# Fitting a helical minibinder to a DUF493 protein

How does a small helical protein cover a surface that is partly oily and partly charged? That is the problem posed by the DUF493 domain-containing protein from Flavobacteriia, where helices, strands and loops set hydrophobic side chains beside lysine, arginine and glutamate.

Target sequence, possibly one domain of the protein: MSEENKNQEQKTEEFYIKLKEELNKVEEFPKDFTYKFILPTDNQKIAELKKVFDGARAQFQNRESKNGKYTSITAVIYALDADQVIHYYKKAGEIEGIIML

Starting binder, 82 residues: QTAAERVADMMVDATGDESVKEKVKKAFEKGDKEEGIEDKINTIEDELFEIIGEENKKFNSISMTVKLRKVLVELPEIVRNQ

Every structure here is predicted, and every effect on binding is judged from a computed interface score, with nothing measured. Each variant is compared with the template, meaning the best design so far.

## Isoleucine in place of Arg69

Arg69, on binder helix 4, forms a salt bridge with the target's Glu27, rests against Phe33 and Leu101, and hydrogen-bonds to the Thr34 backbone. Can a hydrophobic side chain do this job?

Result: The variant is inferior by the score. It has no reliably predicted pose, but isoleucine can make neither polar contact, which probably explains the loss.

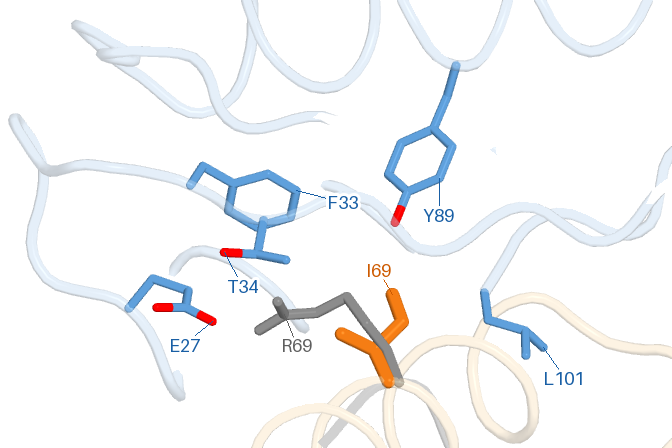
Isoleucine (orange) in place of Arg69 (gray), overlaid on the template's pose, with target Glu27, Phe33, Thr34 and Leu101 in blue. Each close-up shows one of several predicted models, with close polar atoms joined by dashes; the text counts only contacts that most of the models share.

## Phenylalanine in place of Leu72

Leu72, on binder helix 4, lies against the target's Lys36. What does an aromatic ring do here?

Result: The score is essentially unchanged. The ring touches target Leu101 instead, while binder Thr65 loses that contact, suggesting an even trade.

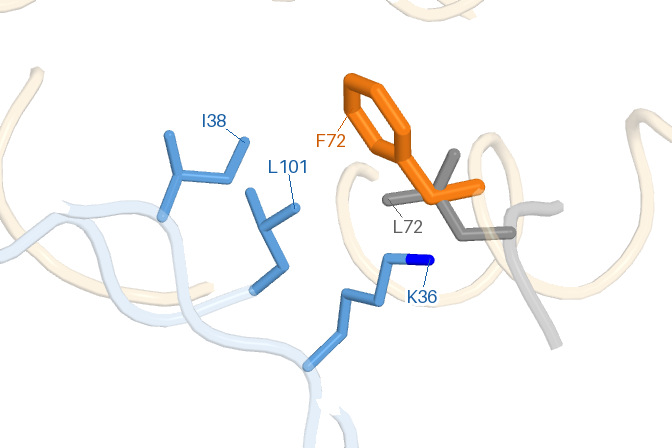
Phenylalanine in place of Leu72, with target Lys36, Ile38 and Leu101.

## Tyrosine in place of Ile52

From binder helix 3, Ile52 touches the target's Leu101. How does a larger, more polar residue fare?

Result: By the score, tyrosine is inferior. The ring may fit poorly, but the pose is too uncertain to show a cause.

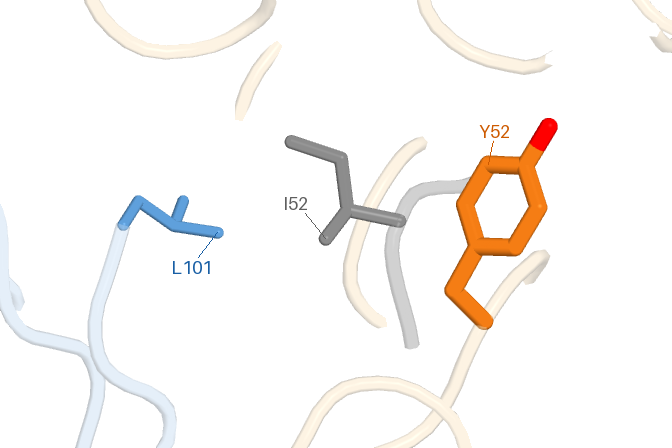
Tyrosine in place of Ile52, overlaid on the template's pose, with target Leu101.

## Alanine in place of Leu68

Leu68, on binder helix 4, also meets the target's Leu101. What happens when it shrinks to a methyl group?

Result: The variant is about level with the template. Alanine makes no lasting contact, but binder Phe49 now reaches Leu101 and may compensate.

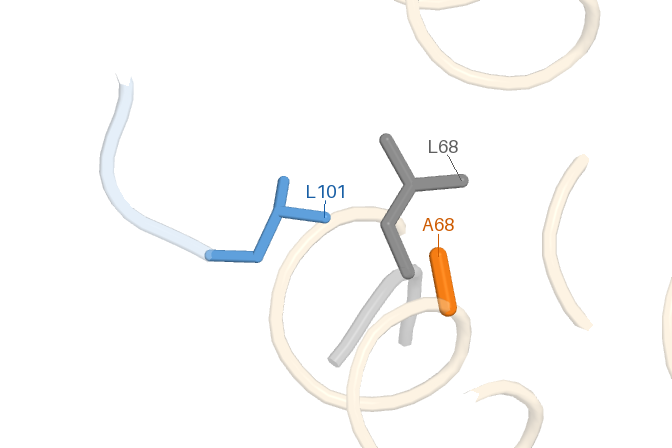
Alanine in place of Leu68, with target Leu101.

## Methionine in place of Thr65

Thr65, on binder helix 4, touches only Leu101 of the target. Does a longer, flexible side chain suit this spot?

Result: Methionine is superior by the score and enters the template. It reaches target Leu19, Tyr89 and Met100 as well as Leu101. Filling this hydrophobic patch apparently outweighs two lost contacts, binder Glu45 with target Lys36 and binder Val73 with target Thr34.

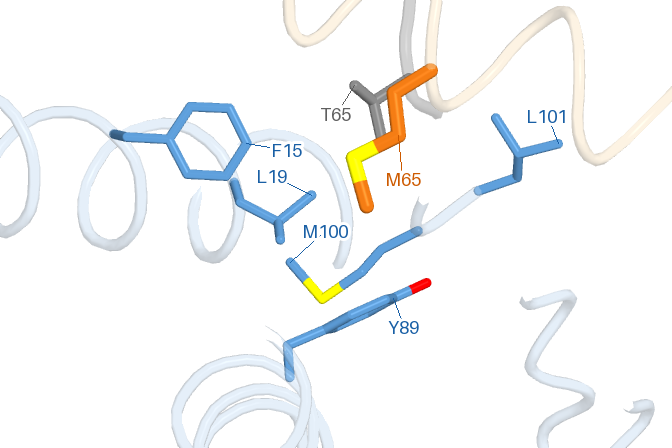
Methionine in place of Thr65, with target Leu19, Tyr89, Met100 and Leu101.

## Alanine in place of Phe49

Phe49, on binder helix 3, covers Ile38 and Ser72 on the target's strands. How much does its ring matter?

Result: The two designs score about alike. Alanine keeps only the Ile38 contact, and binder Asp46 loses a hydrogen bond to the target's Lys66 backbone. New polar contacts from binder Glu54 to target Lys69 and Tyr70 may offset this.

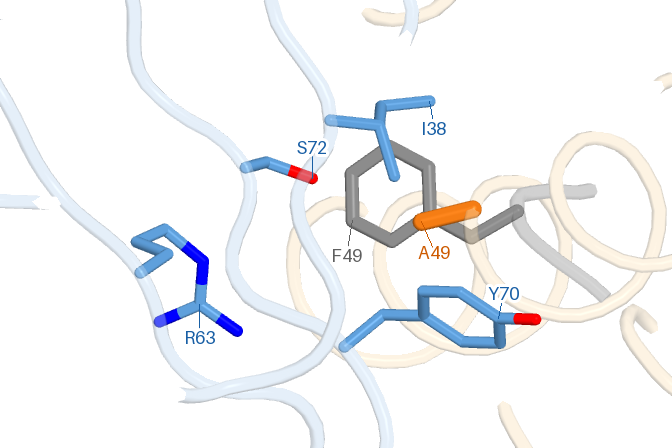
Alanine in place of Phe49, with target Ile38, Tyr70 and Ser72.

## Phenylalanine in place of Met65

The binder's Met65 sits among target Leu19, Tyr89, Met100 and Leu101. How does a rigid ring compare?

Result: It is comparable by the score, and methionine stays. The ring exchanges target Met100 for Phe15, while contacts elsewhere come and go. The patch seems to accept either large hydrophobic residue.

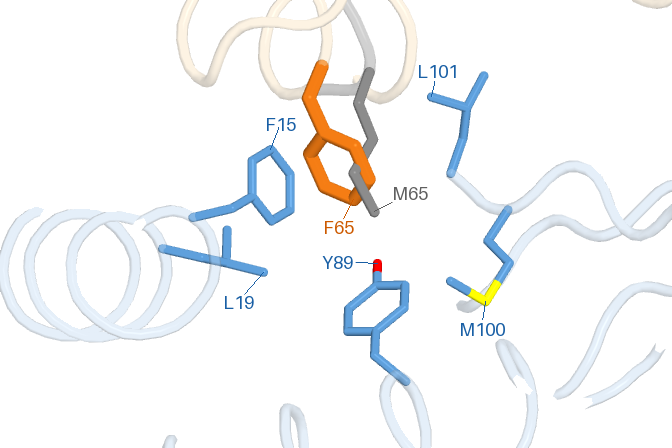
Phenylalanine in place of Met65, with target Phe15, Leu19, Tyr89, Met100 and Leu101.

## Isoleucine in place of Glu45

Glu45, on binder helix 3, pairs with the target's positively charged Arg63. What follows if it becomes nonpolar?

Result: The score marks this variant as inferior. Isoleucine finds no steady partner, and binder Asn42 and Asp46 lose hydrogen bonds to the target. The salt bridge may help hold this polar cluster in place.

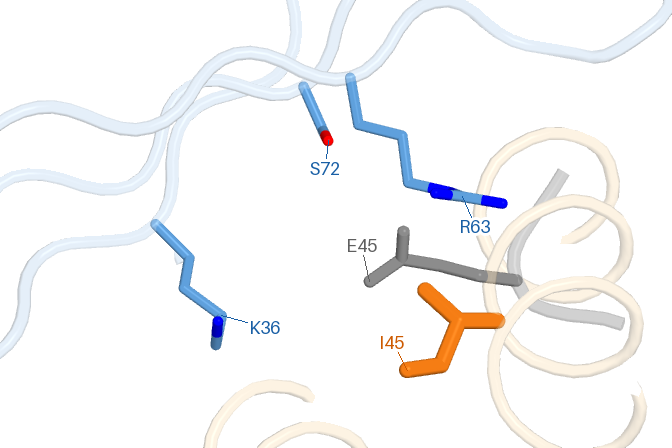
Isoleucine in place of Glu45, with target Lys36, Arg63 and Ser72.

## Tyrosine in place of Glu45

Tyrosine offers a hydroxyl and a ring that can lie against a cation. Can these replace binder Glu45's salt bridge to target Arg63?

Result: Tyrosine is also inferior by the score. It only grazes target Lys36, suggesting that size and polarity do not substitute for negative charge here.

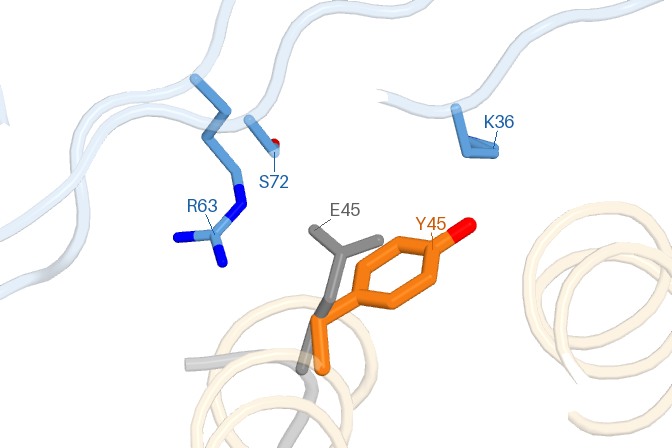
Tyrosine in place of Glu45, with target Lys36, Arg63 and Ser72.

## Leucine in place of Val73

Val73, on binder helix 4, leans on the target's Lys36. What difference does one more carbon make?

Result: Superior by the score, this variant becomes the template. Leucine touches both Thr34 and Lys36 of the target, and binder Glu45 regains its salt bridge to Lys36, though binder Leu72 loses touch with that lysine. The longer reach likely improves the fit against the strand.

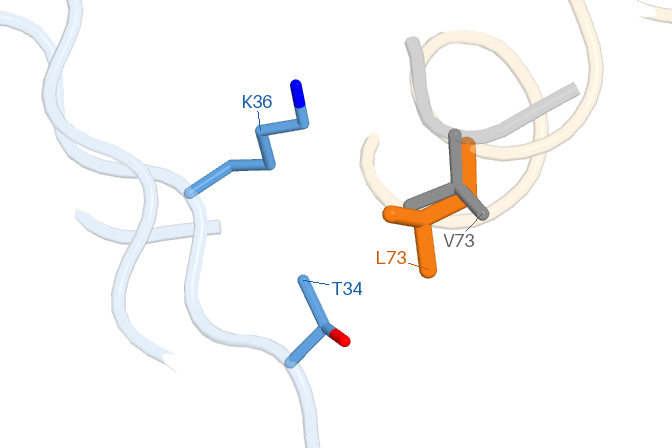
Leucine in place of Val73, with target Thr34 and Lys36.

## Phenylalanine in place of Asn42

Asn42, on binder helix 3, lies against the target's Arg63 and hydrogen-bonds to it. Can an aromatic ring serve instead?

Result: The change proves inferior by the score. The ring still touches Arg63, so the missing hydrogen bond is the likely cost.

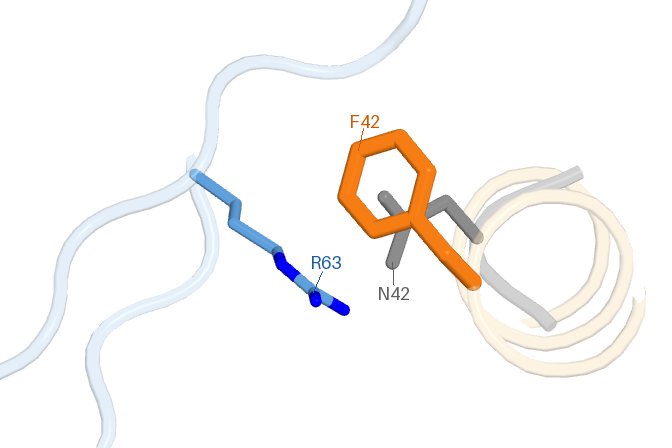
Phenylalanine in place of Asn42, with target Arg63.

## Lysine in place of Glu45

The binder's Glu45 now forms salt bridges with both Lys36 and Arg63 of the target. What does reversing its charge do?

Result: Lysine is far inferior by the score. Both bridges vanish, and it holds no steady target contact. Repulsion between like charges probably adds to the loss of the acid.

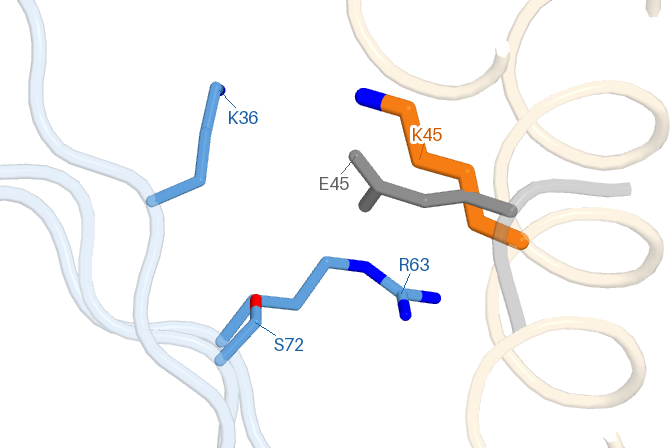
Lysine in place of Glu45, with target Lys36, Arg63 and Ser72.

## Alanine in place of Ile62

Ile62, on binder helix 4, meets Phe15, Lys18, Leu19 and Glu22 on a target helix. What comes of trimming it?

Result: Alanine is far superior by the score and is carried forward. It keeps all those contacts except Glu22. The contacts alone do not explain so large a gain, but a small residue may let the helices settle together, and alanine favors helix formation more than isoleucine does.

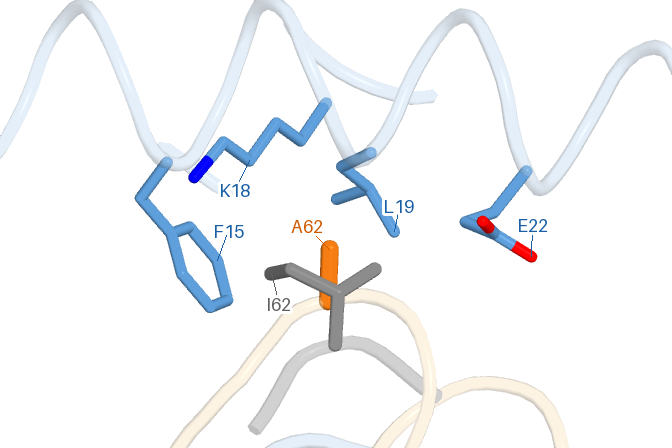
Alanine in place of Ile62, with target Phe15, Lys18, Leu19 and Glu22.

## Isoleucine in place of Leu72

In the current template, binder Leu72 touches the target's Leu101. Does moving the side chain's branch point matter?

Result: The variant is superior by the score and takes over as template. Isoleucine spans target Lys36 and Leu101, while binder Ile52 and Leu68 lose contact with Leu101. Since size is unchanged, shape is the probable reason.

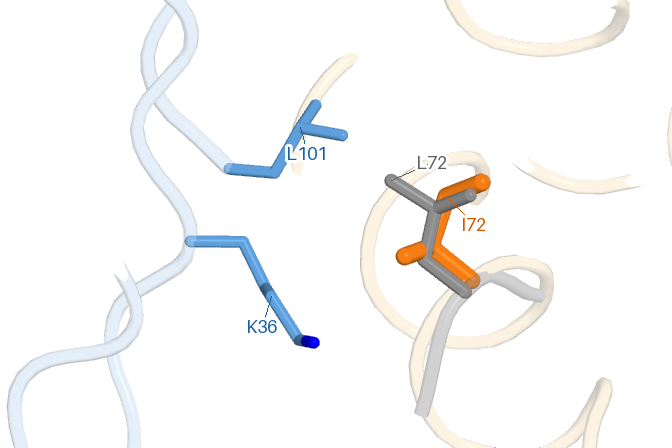
Isoleucine in place of Leu72, with target Lys36 and Leu101.

## Aspartate in place of Asn42

The binder's Asn42 still touches and hydrogen-bonds to target Arg63. How does a negatively charged residue of similar shape fare?

Result: The score hardly moves, so asparagine stays. Aspartate forms a salt bridge with Arg63, but binder Glu34 loses its bridge to target Lys66, perhaps cancelling the benefit.

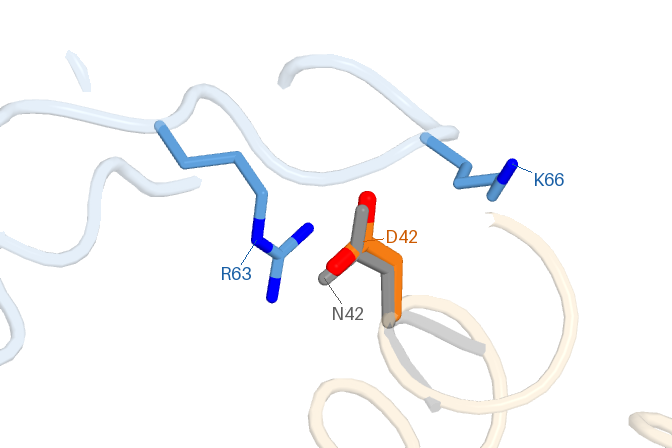
Aspartate in place of Asn42, with target Arg63 and Lys66.

## Histidine in place of Ser63

Ser63, on binder helix 4, rests against the target's Glu22. What does a polar ring contribute?

Result: Histidine is on a par with serine by the score and is not kept. It retains the contact and adds a hydrogen bond to Glu22, which may merely replace bonds to water.

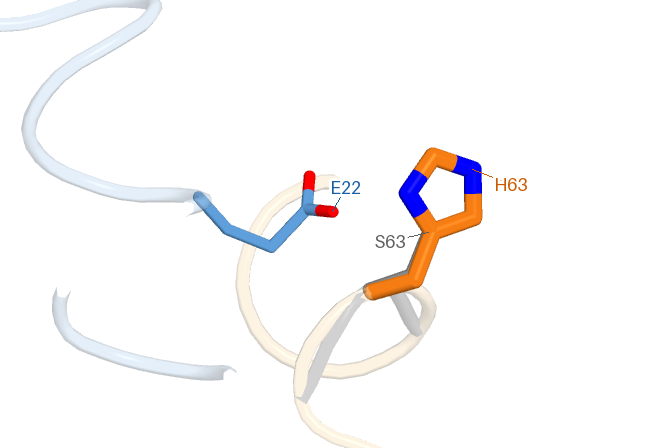
Histidine in place of Ser63, with target Glu22.

## What this target wants from a binder

The best design carries Ala62, Met65, Ile72 and Leu73. It is far superior to the start by the score, and its interface is confidently predicted.

Final sequence: QTAAERVADMMVDATGDESVKEKVKKAFEKGDKEEGIEDKINTIEDELFEIIGEENKKFNSASMMVKLRKVILELPEIVRNQ

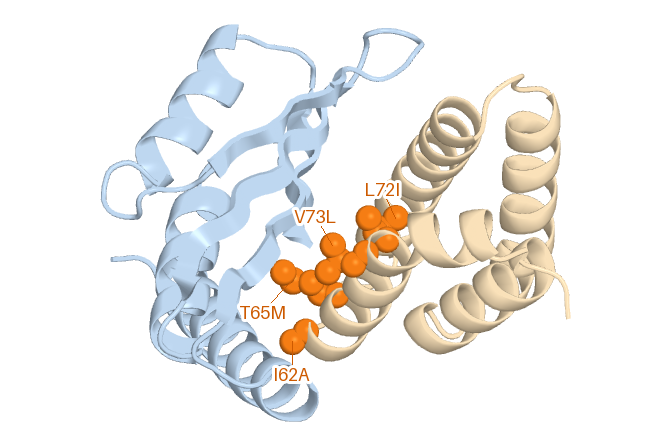
The final complex, with the target pale blue, the binder pale orange and side chains that differ from the start as orange spheres.

On binder helix 4, the predictions favor side chains sized to their surroundings: small alanine at 62 against the target helix, methionine or phenylalanine at 65 in the hydrophobic patch, and isoleucine at 72 with leucine at 73 along target Lys36. They also favor keeping Arg69, which combines packing with polar bonds to target Glu27 and Thr34.

On binder helix 3, they favor glutamate at 45, paired with target Lys36 and Arg63, and a hydrogen-bond acceptor at 42, either asparagine or aspartate. Binder Asp46 and the loop residue Glu34 add modelled salt bridges, though no variant tests them. Binder positions 49 and 68 each tolerate alanine, and 63 tolerates histidine.

The predictions argue against isoleucine at 69, tyrosine at 52, phenylalanine at 42 and the bulkier isoleucine at 62. They also disfavor removing the acid at 45, especially when a positive charge takes its place.